Side-chain changes in an antibody Fv directed at a bacterial SH3 domain-containing protein

The target was a dipeptidyl-peptidase SH3 domain-containing protein from Pseudomonadota, or possibly one domain of it: MKGRSVPIDPRVDAVRRDLADVRLADRVFAPHYAAPMPRIITTSISLHAGPKPDSETLAQLSAGDSFEVLEFAGDHAWGVAPGHKLVGYVPAAMLERPAA

The starting design was an antibody Fv: VH: QVQLQQSGAELVKPGASVKISCKASGVDDEWQARNWVKQRPGKGLEWIGQIFFFNGFTNYNGKFKGKATLTADKSSSTAYMQLSSLSSEDSAVYFCARRDFVTAKSGMDYWGQGTSVTVSS VL: DIQMTQTTSSLSASLGDRVTISCRASQDGDFAENWYQQKPDGTVKLLIYYTDKLNSGVPSRFSGSGSGTDYSLTISNLEQEDIATYFCQQDDAFVLTFGGGTKLEIK

Folding the sequences together gives this model.
């Protein structure tokens, strides 16, 4: 549910019913917020609209692309793909920490 | 343990300005907002506004737009509130309080001790 | 903006009593509802967040409840240290509104 009658598009705004990107706290209400955890995509994969692998495909991500994780849950991660300006789900196993 | 330390009491003349500081210790301030609250003697709590440390954005109670100006220094974990064009109605205790957006809590979980501002003619 | 109304401005009760303080939001919406305690010396503490979650260090005799527009704070087994003013608050992350407060006194 939207907190200020501002339109929310979950494909581009990192906002769910239960959780939002903390960088949106100045304009979006959420019960919980998460800080982005930087990661790197390890192999070409699809970005999905939902946590199941058969969910709608939003984009193709390439190895080396940045991904900003907001939540790890089981075998998937929800976050932001900044190079595509999209929000969605990827397999957690296909993420690695950036080089120090 | 988180502590918010506010600057000391102010005795000022009408028309002047004051700047109150609020320094946090024992916290990482990146994903937080610092809130300011007014309380006149014998009255309730009145929210003035907040400043977000990660981007410097501010939200104000419309009643305090033009009266209060909020700023922050992330490197020292300190927020400031400037009150301008002071009148007797600005005589109050002013609290700062933090909101940490990455904990599981809503609300303002740590409060400063308050700063008394007295505007005397 | 959502207004928060505490119609009871002061309340007297005896030690050991169960006390309920009410708070009403002017409209339903996406916000967190919180409760604060202000002791006579002026210090303010968060008691309850997200309607019914007890903040760390707050005694279990405090509880919160509510939904929609109607919210309440309950203190069971009232103790002397509970003399304070209690404020409800709506918190939608970018606009915060306090209720007018309910001053609790012991008979």
């Amino acid at each position: 549910m939207k907190g200020r009658s501002v339109p929310i598009d979950p494909r581009v705004d990192a906002v769910r019913r239960d959780l939002a990107d903390v960088r949106l706290a100045d304009r979006v209400f959420a019960p919980h917020y998460a800080a982005p955890m930087p990661r790197i995509i390890t192999t070409s994969i699809s970005l999905h609209a939902g946590p199941k692998p058969d969910s709608e495909t939003l984009a193709q991500l390439s190895a080396g692309d940045s991904f900003e994780v907001l939540e790890f849950a089981g075998d998937h991660a929800w976050g932001v793909a900044p190079g595509h300006k999209l929000v969605g789900y990827v397999p957690a196993a296909m993420l690695e920490r950036p080089a120090a | 343990q988180v502590q918010l330390q506010q600057s000391g009491a102010e005795l000022v003349k009408p028309g002047a300005s004051v700047k109150i500081s609020c320094k946090a210790s024992g916290v990482d301030d990146e994903w937080q907002a610092r809130n300011w609250v007014k309380q006149r003697p014998g009255k309730g709590l009145e929210w003035i506004g907040q400043i977000f440390f990660f981007n410097g954005f501010t939200n104000y109670n419309g009643k305090f737009k033009g009266k209060a100006t909020l700023t922050a220094d992330k490197s020292s974990s300190t927020a400031y509130m400037q009150l301008s064009s002071l009148s007797s109605e600005d005589s109050a205790v002013y609290f700062c309080a933090r909101r940490d957006f990455v904990t599981a809590k809503s609300g303002m979980d740590y409060w400063g001790q308050g700063t008394s501002v007295t505007v005397s003619s | 903006d959502i207004q928060m109304t505490q119609t009871t401005s002061s309340l007297s009760a005896s030690l050991g009593d169960r006390v309920t303080i009410s708070c009403r939001a002017s409209q339903d919406g996406d916000f967190a509802e919180n409760w604060y305690q202000q002791k006579p010396d002026g210090t303010v503490k968060l008691l309850i967040y997200y309607t019914d979650k007890l903040n760390s260090g707050v005694p279990s005799r405090f509880s919160g409840s509510g939904s929609g527009t109607d919210y309440s704070l309950t203190i069971s087994n009232l103790e002397q240290e509970d003399i304070a003013t209690y404020f409800c608050q709506q918190d939608d992350a970018f606009v915060l509104t306090f209720g007018g407060g309910t001053k609790l006194e012991i008979k």

The site comprised target residues V22 to P36, a largely looped stretch, together with the N-terminus. The heavy chain covered the nonpolar V22, A25 and Y33 and the charged R23 and D26, while the light chain lay mainly along D26 to P31. Binder residues are labelled heavy or light, and unlabelled residues belong to the target. Numbering is sequential along each chain. All structures and binding effects described here were predicted by computation, and none was measured experimentally. Each variant was compared with its parent, the best design at that point.

1. Light Y50Q replaced a CDR-L2 tyrosine that rested on P31 and hydrogen-bonded to its backbone. Predicted affinity was essentially unchanged, and the parent was retained. Glutamine kept the hydrogen bond without the packing, suggesting that the ring contributed little.

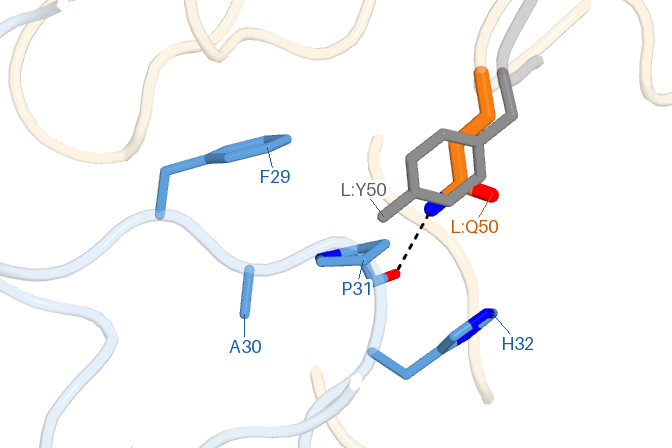
Light Y50Q beside F29, A30, P31 and H32, with the old side chain in gray, the new one in orange and target residues in blue. These views use one predicted model apiece and draw its polar contacts as dashes; a bond that most other predictions lack is treated as absent in the text.

2. In CDR-L3, light A93W enlarged an alanine that lay against F29. Predicted affinity fell. The tryptophan contacted F29 and Y33 and hydrogen-bonded to Y33 and the A30 backbone, but light Y50 lost its packing on P31. Accommodating the large ring may have cost more than the added contacts returned.

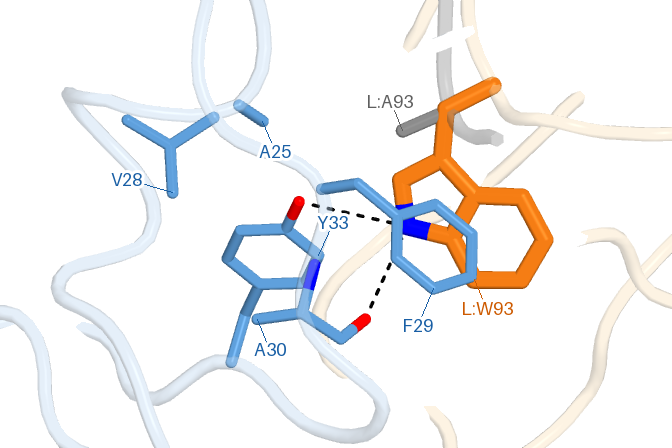
Light A93W with A25, V28, F29, A30 and Y33.

3. Heavy F52W put a larger aromatic in place of the CDR-H2 phenylalanine covering A25 and D26. A large fall in predicted affinity followed. The complex could not be modelled reliably, although one plausible explanation was a lack of room for the indole.

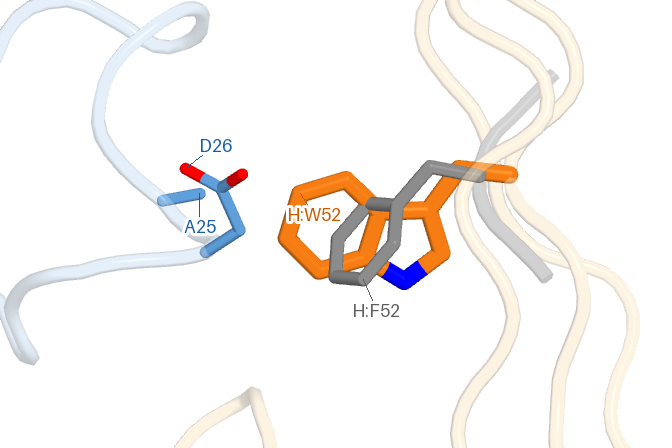
Heavy F52W next to A25 and D26.

4. Light D30K reversed the charge of a CDR-L1 aspartate in contact with M1 and F29. For this variant, predicted affinity fell. No dependable binding geometry emerged, so repulsion from the basic residues at the target's N-terminus remained a conjecture.

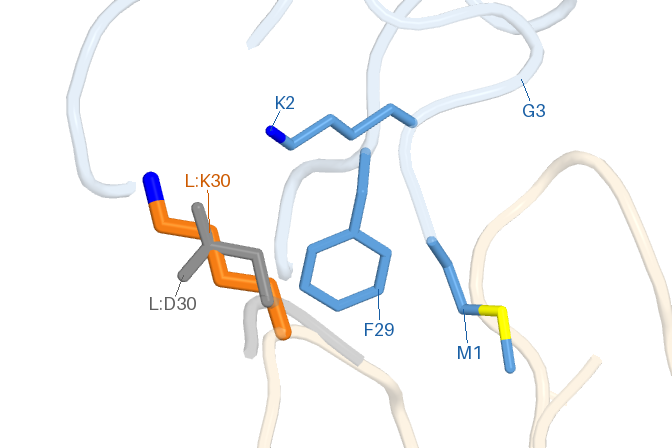
Light D30K near M1, K2, G3 and F29.

5. Heavy F101V shortened the CDR-H3 side chain that spanned V22, A25 and Y33. Predicted affinity fell, and the placement of the Fv became uncertain. Valine, though hydrophobic, probably lacked the reach to cover this patch.

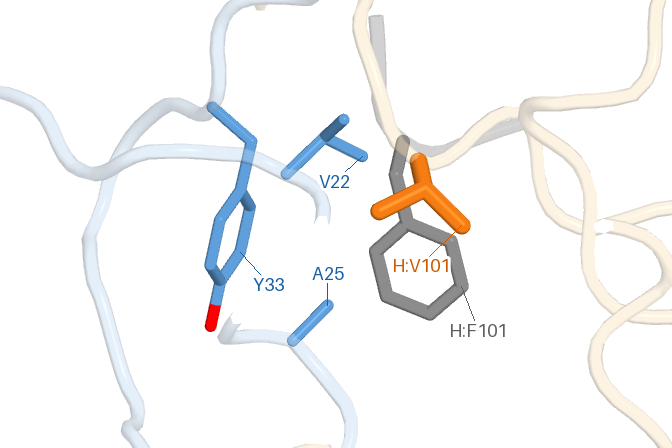
Heavy F101V with V22, A25 and Y33.

6. Heavy F52E exchanged the ring over A25 and D26 for an acidic side chain. Predicted affinity fell sharply. There was no trustworthy structure to inspect, but the change presumably removed nonpolar packing while bringing a like charge close to D26.

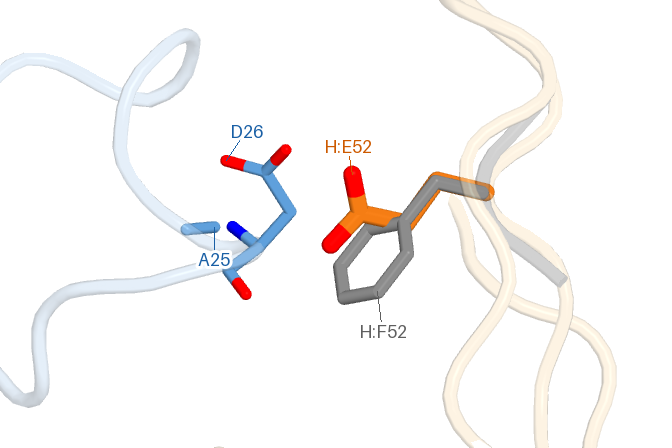
Heavy F52E laid onto the parent's pose, beside A25 and D26.

7. In CDR-H2, heavy N55I substituted a branched hydrocarbon side chain for an asparagine hydrogen-bonded to D26. The result was a steep fall in predicted affinity, with no reliable pose. Isoleucine's side chain cannot donate a hydrogen bond, and it may have left D26 without a polar partner.

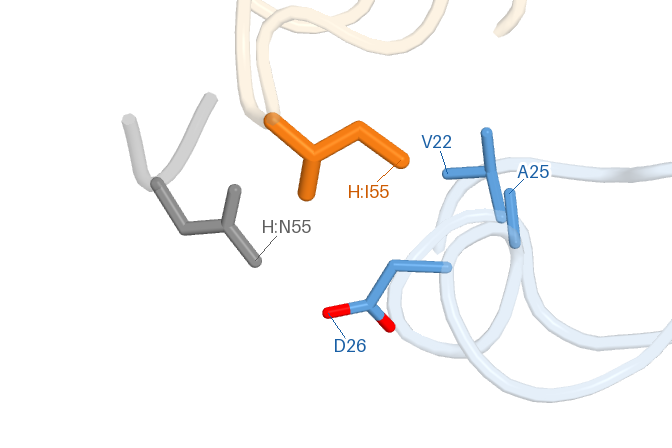
Heavy N55I near V22, A25 and D26.

8. Heavy F52A reduced the phenylalanine on A25 and D26 to a methyl side chain. Predicted affinity fell, though less than with tryptophan or glutamate. The binding mode was again unresolved, but the series suggested that a gap here was less costly than excess bulk or negative charge.

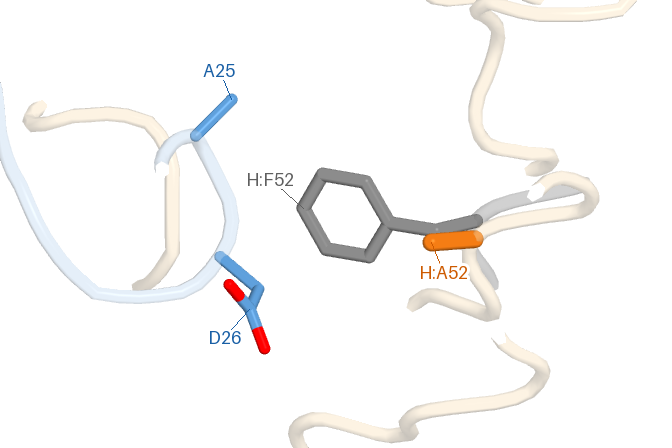
Heavy F52A with A25 and D26.

9. Heavy A104S added a hydroxyl to a CDR-H3 alanine that had no consistent contact with the target. Predicted affinity stayed about level, and the change was not adopted. The serine only grazed H32, as might be expected of a peripheral position.

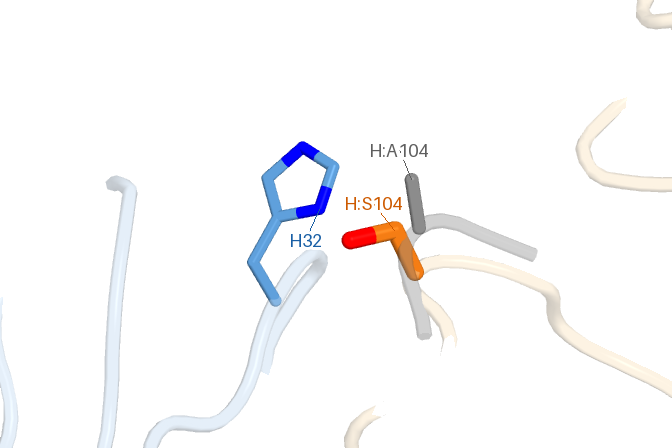
Heavy A104S beside H32.

10. Heavy F101L placed an aliphatic side chain where the ring had met V22, A25 and Y33. This made little difference to predicted affinity, so phenylalanine stayed. Leucine still covered V22 and A25 but lost Y33. Set against valine, it implied that hydrophobic reach mattered more than aromaticity.

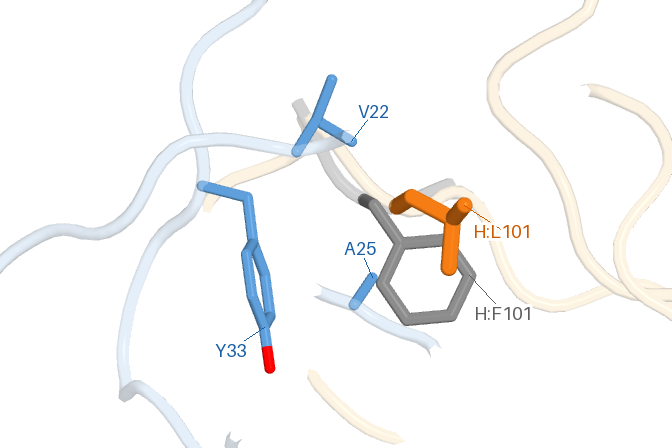
Heavy F101L with V22, A25 and Y33.

11. Light D92Q replaced a CDR-L3 aspartate in marginal contact with F29 by a longer, neutral amide. Predicted affinity fell. The variant could not be positioned with confidence, and the parent's slight contact did not explain the loss.

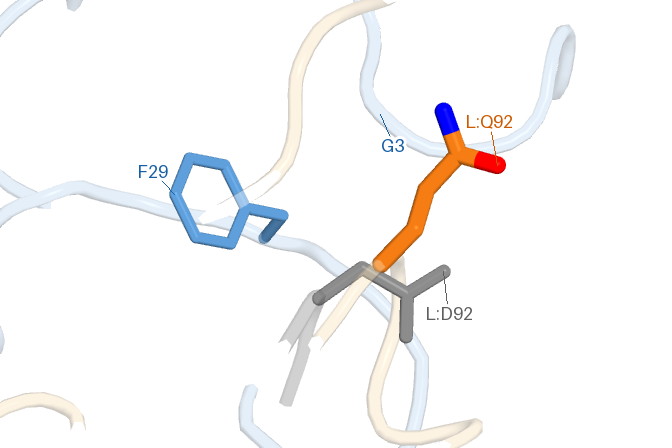
Light D92Q laid onto the parent's pose, near G3 and F29.

12. Heavy F57R introduced a positive charge at a CDR-H2 position where phenylalanine lay against D26. Predicted affinity rose, and the variant became the parent. The arginine formed a salt bridge with D26, which apparently outweighed its proximity to the similarly charged R27.

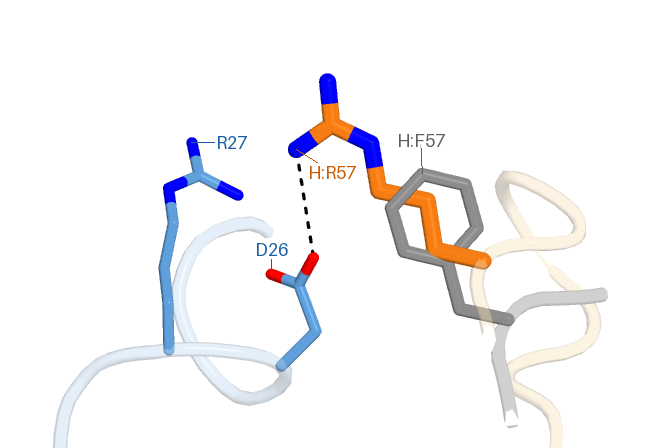
Heavy F57R with D26 and R27.

13. Heavy N55H changed an asparagine that, in the new parent, only brushed D26. Predicted affinity rose, and histidine was carried forward alongside heavy R57. It packed against R23 and D26 and hydrogen-bonded to the R23 backbone. Heavy R57 also gained a bond to that backbone, and heavy F54 gained contact with V22. Unlike isoleucine, histidine offered both a packing surface and hydrogen bonding, which probably helped to seat CDR-H2.

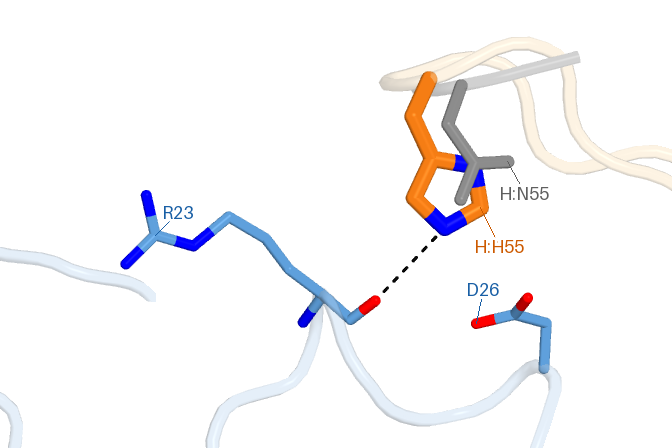
Heavy N55H with R23 and D26.

14. Heavy F101D put a carboxylate in place of the ring lying on V22, A25 and Y33. Predicted affinity fell a long way, and no credible pose was obtained. The likely cause was the cost of stripping water from a charge beside a nonpolar patch, added to the loss of packing.

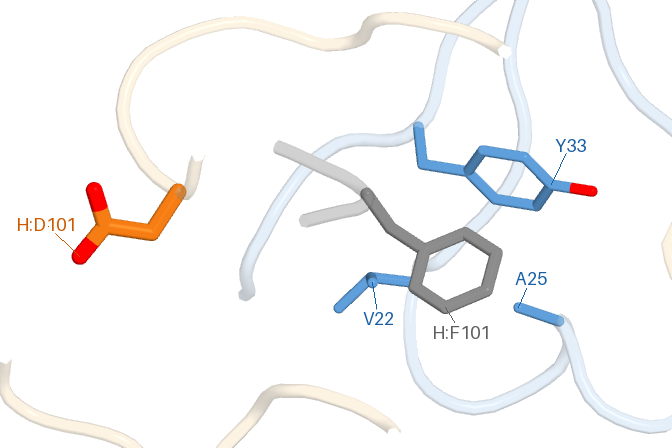
Heavy F101D laid onto the parent's pose, with V22, A25 and Y33.

15. Heavy F101S exchanged the same ring, in contact with V22, A25 and Y33, for a small, neutral, polar side chain. Predicted affinity fell, less severely than with aspartate. Serine scarcely reached the three residues, heavy H55 lost its packing on R23, and light Y50 lost its bond to the P31 backbone. Filling this patch therefore seemed to steady other parts of the interface.

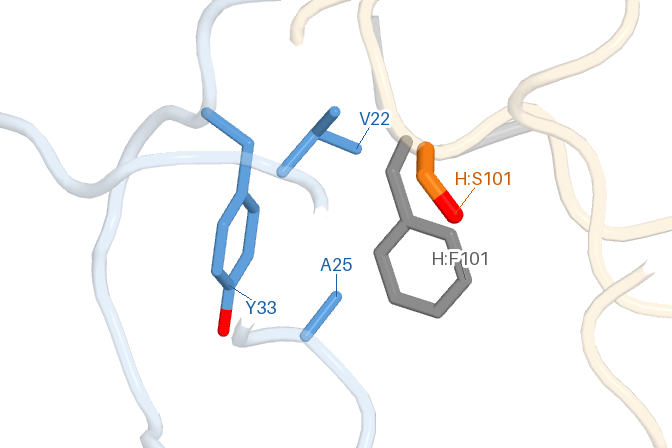
Heavy F101S near V22, A25 and Y33.

16. Light D92T substituted threonine for the aspartate, which in this parent rested against F29. A rise in predicted affinity followed, and the change was kept. Threonine touched F29 only lightly and heavy R57 lost its bond to the R23 backbone, so the contacts did not account for the gain. Charge removal alone seemed insufficient, given the fall with glutamine, although that variant had a different parent.

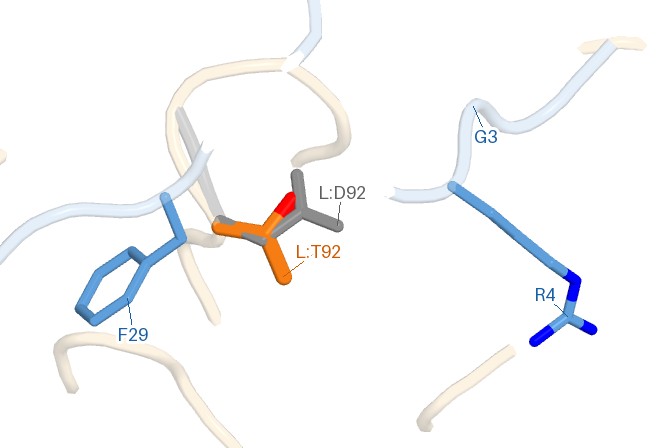
Light D92T with G3, R4 and F29.

The best design combined heavy F57R, heavy N55H and light D92T. Its interface was modelled with confidence, and its predicted affinity was far above that of the starting design. Its sequence was: VH: QVQLQQSGAELVKPGASVKISCKASGVDDEWQARNWVKQRPGKGLEWIGQIFFFHGRTNYNGKFKGKATLTADKSSSTAYMQLSSLSSEDSAVYFCARRDFVTAKSGMDYWGQGTSVTVSS VL: DIQMTQTTSSLSASLGDRVTISCRASQDGDFAENWYQQKPDGTVKLLIYYTDKLNSGVPSRFSGSGSGTDYSLTISNLEQEDIATYFCQQDTAFVLTFGGGTKLEIK

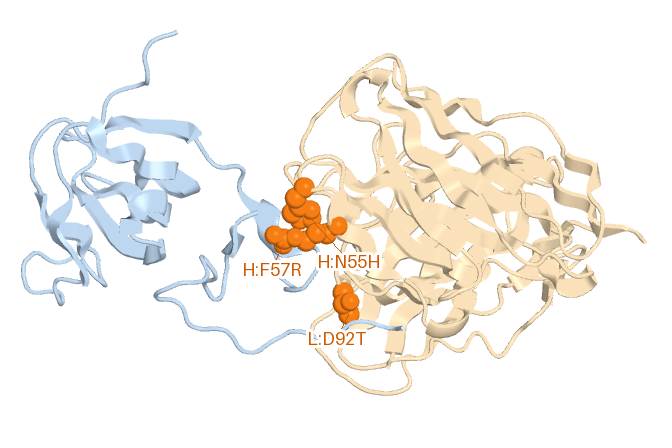
The final complex, with the target in pale blue, the binder in pale orange and side chains that differ from the start as orange spheres.

Taken together, the predictions favored polar partners around D26 and hydrophobic cover over V22 and A25. In CDR-H2 this meant arginine at heavy 57 to pair with D26, histidine at heavy 55 to pack and bond to the R23 backbone, and phenylalanine at heavy 52. In CDR-H3, heavy 101 needed a sizeable nonpolar side chain, either phenylalanine or leucine. Heavy W31, heavy F54 and heavy V102 added packing around V22, heavy N59 bonded to the D26 backbone, and light F94 lay across G3 and D26 to F29, but none of these was varied. Threonine was preferred at light 92, while light 50 tolerated a glutamine that preserved the bond to P31.

The predictions disfavored a larger, much smaller or acidic residue at heavy 52, isoleucine at heavy 55, and short or acidic residues at heavy 101. In the light chain they argued against lysine at 30, glutamine at 92 and tryptophan at 93, even though that tryptophan made more contacts than the alanine it replaced.